Client: The target is branched-chain-amino-acid aminotransferase-like protein 2: MPALDPALYRDGVRLHLCGTRLAGQPQLAGIKHLNRLEQVLARAEWNDPAIAEGLLCDMHGNAVSATAANLFAVIDGVPVTPALERCGVAGVLRAELLEAFPRVAVRDLPLAECLAASELFLSSGVRGILPVQAVGDRVFVPGPVTRAMQAHWRGLGFPTEQA

The starting nanobody, numbered sequentially, is: QVQLVESGGGLVQAGGSLKVSCAASGRSVSLYAMAWFRQAPGKEREFVSGITMAGSTEYADSVKGRFTISRDNTKNTVSLQMDSLKPEDTAVYYCAASDDFRVDLRVVSDYDYWGQGTQVTVSS

Here is the predicted structure of the unmutated complex.
């Protein structure tokens, strides 16, 4: 896969705030069939090519993930990633970041708290770590936590173009 | 869980240069904010220089322009190049690490991991 535009790693991607909600079914958590249906519905919510992914919430209004990536939010200087025991898919890079950075909090993340974060970023094994610059009309700026995570990922491997 | 070992200290004449290094083991230096502190006899440990997880650097005013901090992820080290050394730079130099994203690089109590120190002596 060709590398993404370097500007996306510098400035961040734009997200659509999805109306589609992830079902909380512990017996089905992580099962590909359920994720694909919700992903198809969520992806149909936007056509704007400037929007990279959708932000997905659960039935209780907690942010869970992007459509094809795990989500991290920085709250009072502390990175938080949504708990995924009830829904969502725990990606490999998310697991690696949690192991590397034990101060990342894993908990439910109410959408209002997510949208008030000082930084948002996405993780996926295919694309690495992408800052989020916007969720709908809400604007974000990449910050020191996002840069620390990106620096660590680059230190383990090749430049971001190889993510 | 990270272990830190300083090296490179010694005796040097005023105006000379010296490089101290901090070798980390157990975990990568990229997972930590890292700093150098120094302590002269009878004085409190004072901030010299630091580098954040993201790579941003800070320097105490007394060393700015003369000292350079660097991190080498391949060798898993953090180094302090000290140029234009002065007798008042004489101290034990300590390497410190914090895995907290909220660390204040300049604050001694924000660091949980410390090396044993290396003596730097600058003769007049």
């Amino acid at each position: 896969m060709p590398a993404l535009d370097p500007a996306l790693y510098r400035d961040g991607v734009r997200l659509h705030l999805c109306g589609t909600r992830l079902a909380g079914q512990p017996q089905l958590a992580g099962i590909k069939h359920l994720n694909r249906l919700e992903q198809v519905l969520a992806r149909a919510e936007w056509n704007d090519p400037a929007i990279a992914e959708g932000l997905l919430c659960d039935m209780h209004g907690n942010a869970v993930s992007a459509t094809a990536a795990n989500l991290f939010a920085v709250i009072d200087g502390v990175p938080v990633t949504p708990a995924l025991e009830r829904c969502g898919v725990a990606g490999v890079l998310r697991a690696e970041l949690l192991e590397a950075f034990p101060r990342v909090a894993v908990r439910d993340l109410p959408l209002a708290e997510c949208l008030a974060a000082s930084e948002l970023f996405l993780s996926s094994g295919v694309r690495g770590i992408l800052p989020v610059q916007a969720v709908g009309d809400r604007v974000f700026v990449p910050g020191p936590v996002t840069r620390a995570m990106q620096a660590h990922w680059r230190g383990l491997g090749f430049p971001t173009e190889q993510a | 869980q990270v272990q830190l070992v300083e090296s490179g200290g010694g005796l040097v004449q005023a105006g000379g240069s010296l490089k101290v290094s901090c070798a980390a083991s157990g975990r990568s230096v990229s997972l930590y904010a890292m700093a150098w502190f120094r302590q002269a006899p009878g004085k409190e440990r004072e901030f010299v220089s630091g580098i954040t997880m993201a790579g941003s650097t800070e320097y105490a005013d007394s060393v700015k322009g003369r000292f350079t901090i660097s991190r080498d992820n391949t060798k898993n080290t953090v180094s302090l190049q000290m140029d234009s050394l002065k007798p008042e730079d004489t101290a034990v130099y300590y390497c410190a690490a914090s895995d907290d994203f909220r660390v204040d690089l300049r604050v001694v109590s924000d660091y949980d991991y410390w090396g044993q120190g290396t003596q730097v002596t600058v003769s007049s």

Consultant: Every structure and every change in binding here is a prediction, not a measurement.

Client: What does V to A at position 108 of the binder do?

Consultant: V108, in CDR3, has no lasting contact with the target. Predicted affinity is essentially unchanged, so the starting design remains the reference. Alanine makes no lasting contact either, which probably explains the tolerance.

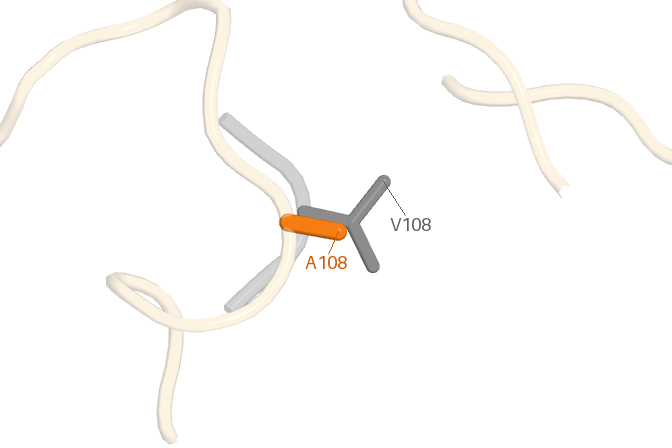
V to A at position 108, old side chain gray and new orange, with no target residue (otherwise blue) near enough to draw. Dashes in these pictures mark polar contacts in a single prediction; the text counts only contacts that most of the models share.

Client: And D to A at position 100?

Consultant: D100, in CDR3, lies against target R103 and forms a salt bridge with it. Predicted affinity decreases sharply. No reliable bound arrangement emerges, plausibly because alanine has no negative charge to pair with the arginine.

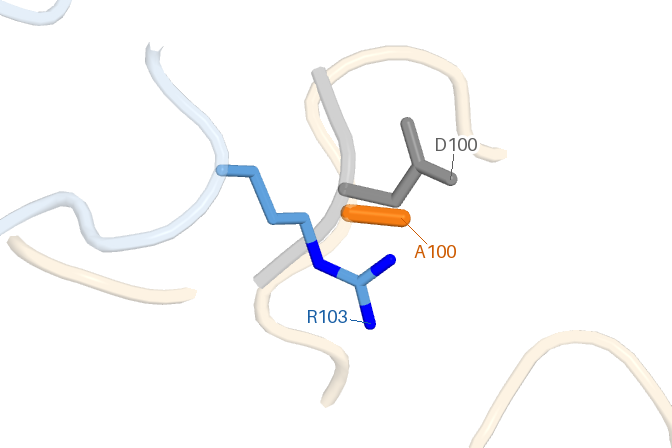
D to A at position 100, with target R103.

Client: What about S to H at position 30?

Consultant: S30, in CDR1, hydrogen-bonds to target H152. The modelled interaction gets stronger, and this mutant becomes the reference. Histidine keeps the hydrogen bond and also rests against H152. The ring's added surface likely helps, although binder M53 loses contact with target A148.

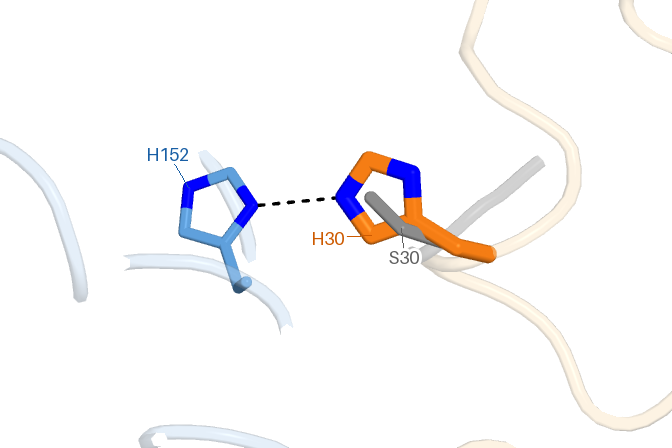
S to H at position 30, with target H152.

Client: Suppose we combine L to T at position 31, A to S at position 54 and D to T at position 100?

Consultant: L31, in CDR1, touches target A100, F101 and H152; A54, in CDR2, touches target R147 and A148; D100 pairs with target R103. The modelled interaction gets much weaker, with no dependable placement of the binder. Losing the aspartate could be enough, but the edits cannot be separated.

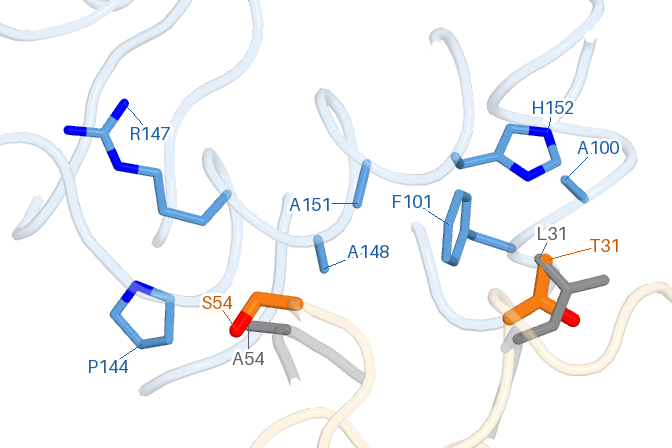
L to T at position 31 and A to S at position 54, with target residues including A100, F101, R147, A148 and H152.

Client: How does L to G at position 31 fare?

Consultant: This takes away the side chain lying against target A100, F101 and H152. There is a large decrease in predicted affinity, and the binder's position becomes uncertain. Glycine probably leaves a nonpolar patch uncovered and may loosen the loop.

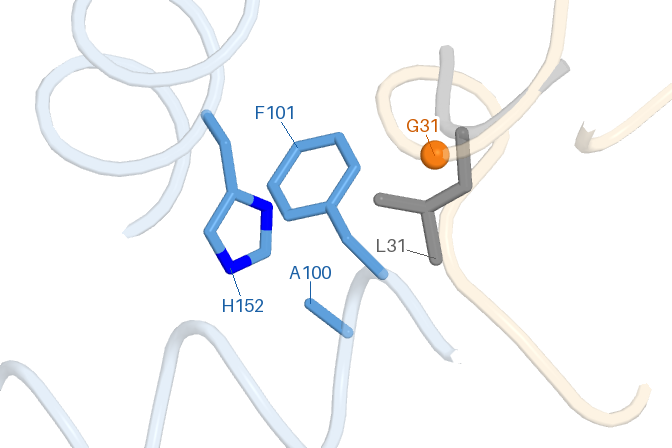
L to G at position 31, with target A100, F101 and H152.

Client: What happens with R to S at position 102?

Consultant: R102, in CDR3, lies along target G77 and V78, near the similarly positive target R103. Predicted affinity decreases greatly. Serine only grazes target D76 and G77, while target A148 trades contact with binder A54 for M53. The long arginine's packing seems to outweigh any charge repulsion.

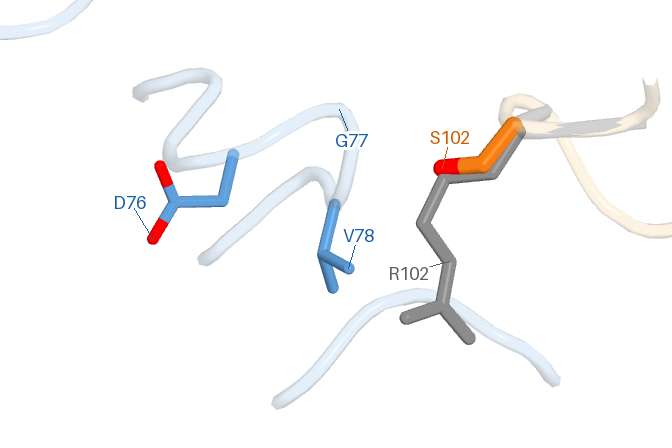
R to S at position 102, with target D76, G77 and V78.

Client: And D to I at position 100, F to L at position 101 and D to E at position 112?

Consultant: In CDR3, D100 and D112 both form salt bridges with target R103, while binder F101 nestles among target P79, F101, V145, A148 and M149. The modelled interaction gets far weaker, and no trustworthy complex emerges. Lost charge, poorer hydrophobic filling or glutamate's longer reach could each contribute.

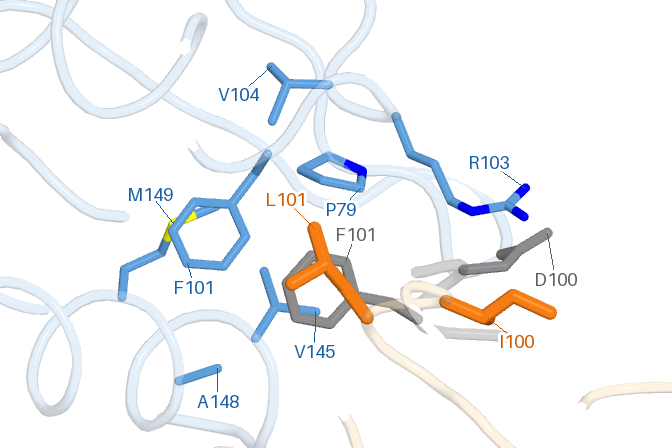
F to L at position 101 and D to I at position 100, with target residues including P79, F101, R103, V145, A148 and M149.

Client: What about R to D at position 102?

Consultant: The arginine covers target G77 and V78, close to target R103. Predicted affinity decreases steeply, leaving no reliable binding geometry. An acid might seem a good neighbor for R103, but aspartate, like serine, is probably too short to replace the packing.

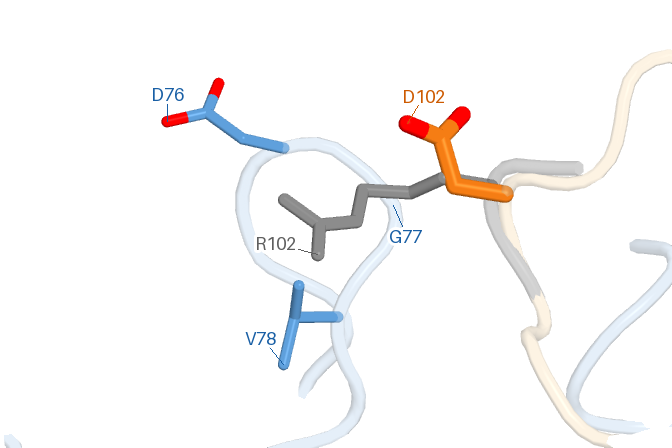
R to D at position 102, with target D76, G77 and V78.

Client: Take H to L at position 30, L to F at position 31 and D to F at position 100. What follows?

Consultant: H30 hydrogen-bonds to target H152, L31 touches that residue and target A100 and F101, and D100 pairs with target R103. This mutant's modelled interaction is much weaker, and its contacts cannot be assigned. The hydrophobic replacements cannot supply the hydrogen bond or salt bridge, a likely cost, though no edit is isolated.

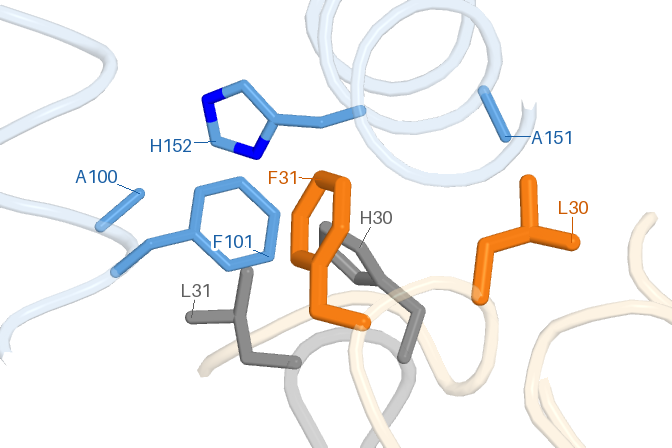
L to F at position 31 and H to L at position 30, with target A100, F101, A151 and H152.

Client: And D to S at position 99?

Consultant: D99, in CDR3, also sits against target R103 in a salt bridge. Predicted affinity decreases markedly, and the binder has no convincing placement. The neighboring aspartates apparently cannot compensate for a neutral side chain here.

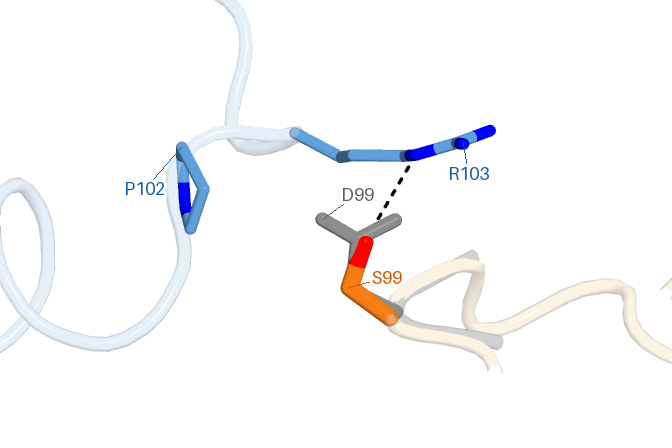
D to S at position 99, with target P102 and R103.

Client: How about L to M at position 31?

Consultant: Leucine spans target A100, F101 and H152. The modelled interaction gets much weaker. Of these, methionine keeps only A100, although binder M53 regains target A148. This suggests that leucine's branched shape matters as well as its hydrophobicity.

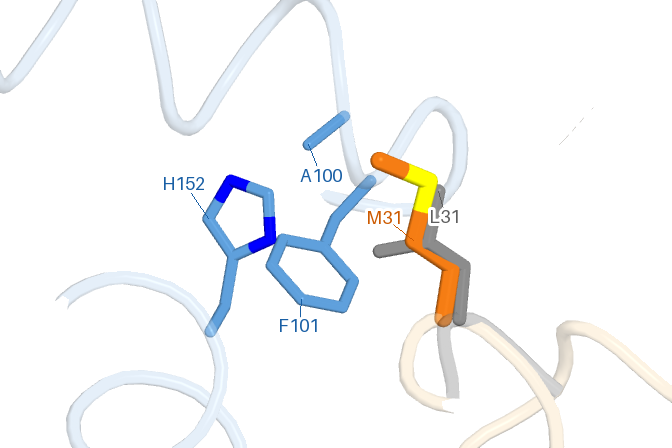
L to M at position 31, with target A100, F101 and H152.

Client: What do S to P at position 28, V to R at position 107 and Y to F at position 111 do together?

Consultant: S28, in CDR1, and V107 and Y111, in CDR3, make no persistent target contact. Predicted affinity increases, making this mutant, which retains H30, the reference. The new residues make no persistent contact either, and binder A54 leaves target R147 and A148. The contacts do not explain the gain; proline might stiffen CDR1, but no single edit can be credited.

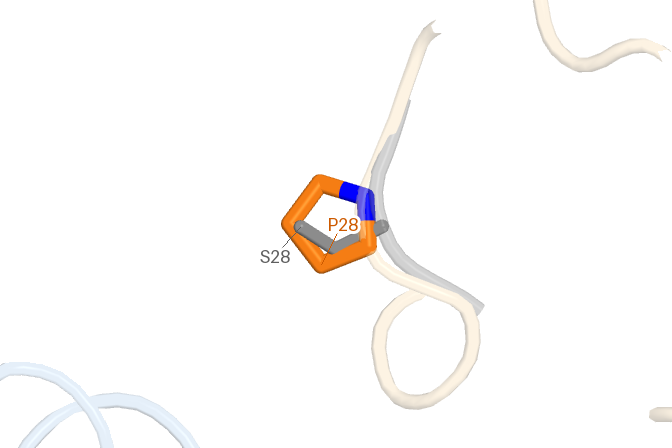
S to P at position 28, with no target residue near enough to draw.

Client: And H to S at position 30, A to T at position 54 and R to K at position 102?

Consultant: In the reference, H30 engages target H152, A54 touches target P144, and R102 lies along target G77 and V78. Predicted affinity decreases substantially. S30 has no stable contact, T54 meets target R147 and A148, and K102 keeps only target G77. Binder M53 shifts from target F101 to A148. Reduced contact at positions 30 and 102 is a plausible cause, though the threonine may contribute.

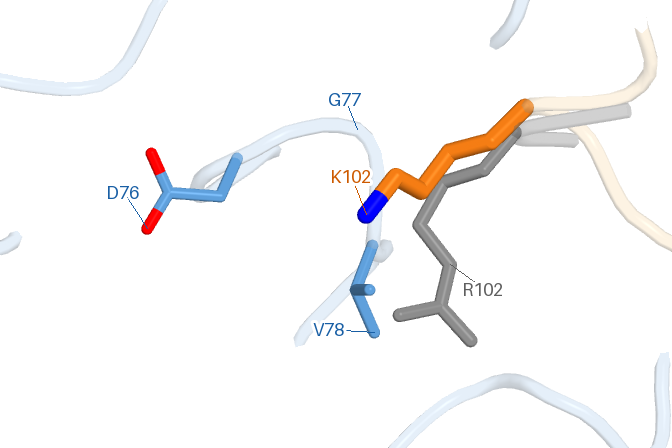
R to K at position 102, with target D76, G77 and V78.

Client: What about P to S at position 28, H to S at position 30 and R to V at position 107?

Consultant: Of these, only H30 steadily touches the target, at H152. The modelled interaction gets far weaker. Serine keeps the hydrogen bond without the packing, binder M53 moves from target F101 to A148, and binder A54 regains target R147. Only F111 now differs from the start, so it seems insufficient alone to sustain the gains.

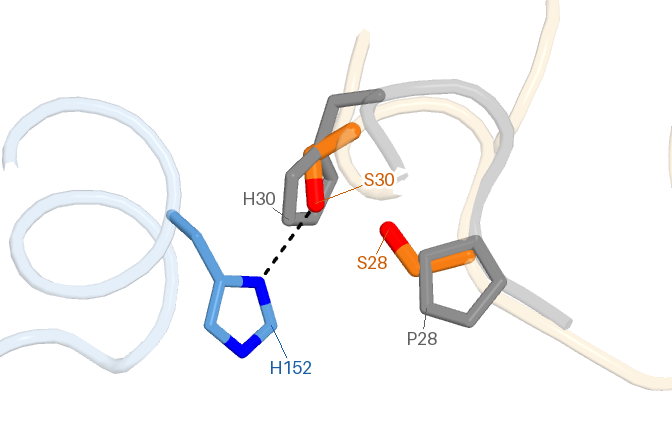
H to S at position 30 and P to S at position 28, with target H152.

Client: And L to F at position 31, A to S at position 54 and D to T at position 100?

Consultant: L31 meets target A100, F101 and H152, A54 touches target P144, and D100 pairs with target R103. Predicted affinity decreases sharply, with no credible bound structure. This fits the sensitivity of binder positions 31 and 100, without showing which edit matters most.

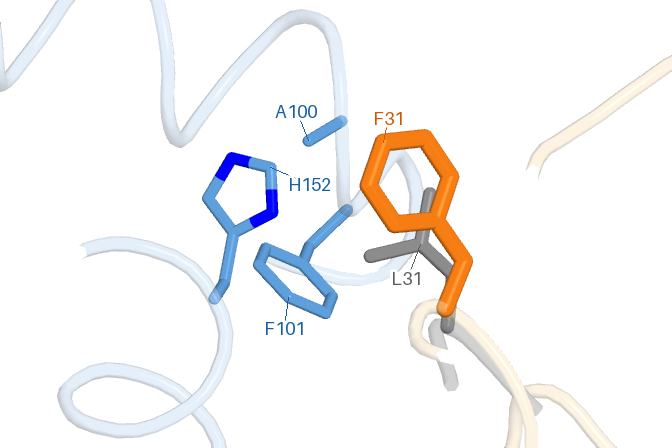
L to F at position 31, with target A100, F101 and H152.

Client: Which design comes out best overall?

Consultant: The reference carrying S to P at position 28, S to H at position 30, V to R at position 107 and Y to F at position 111. Its predicted affinity is far above the starting design's, with moderate confidence in the modelled interface. Its sequence is: QVQLVESGGGLVQAGGSLKVSCAASGRPVHLYAMAWFRQAPGKEREFVSGITMAGSTEYADSVKGRFTISRDNTKNTVSLQMDSLKPEDTAVYYCAASDDFRVDLRRVSDFDYWGQGTQVTVSS

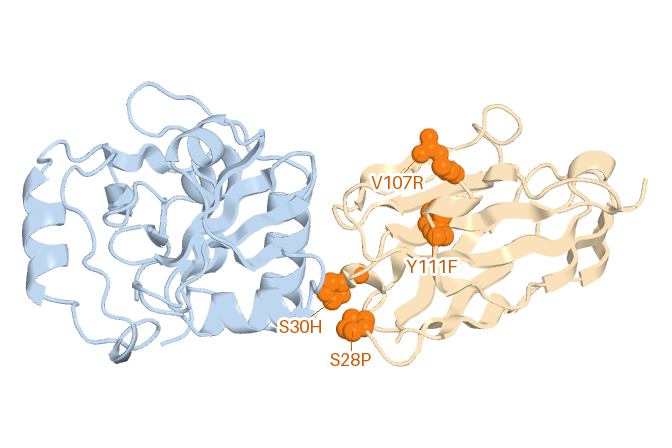
The whole final complex, target pale blue and binder pale orange, with side chains that differ from the start as orange spheres.

Client: So what does this target want from a binder?

Consultant: The predictions favor aspartates at binder positions 99, 100 and 112 around target R103, and phenylalanine at binder position 101 against the hydrophobic patch that includes target P79, V145 and M149. Single edits support D99 and D100; the case for binder F101 and D112 rests on contacts and a combined mutant.

They also favor a long arginine at 102 along target G77 and V78, a branched leucine at 31, and a histidine at 30 that both hydrogen-bonds to and leans on target H152. Binder R27 hydrogen-bonds to the backbone of target A100, but is never varied. P28, R107 and F111 are favored as a group, for unclear reasons. To preserve predicted affinity, avoid neutralizing binder positions 99 or 100, shortening 102, or removing or reshaping the leucine side chain at 31.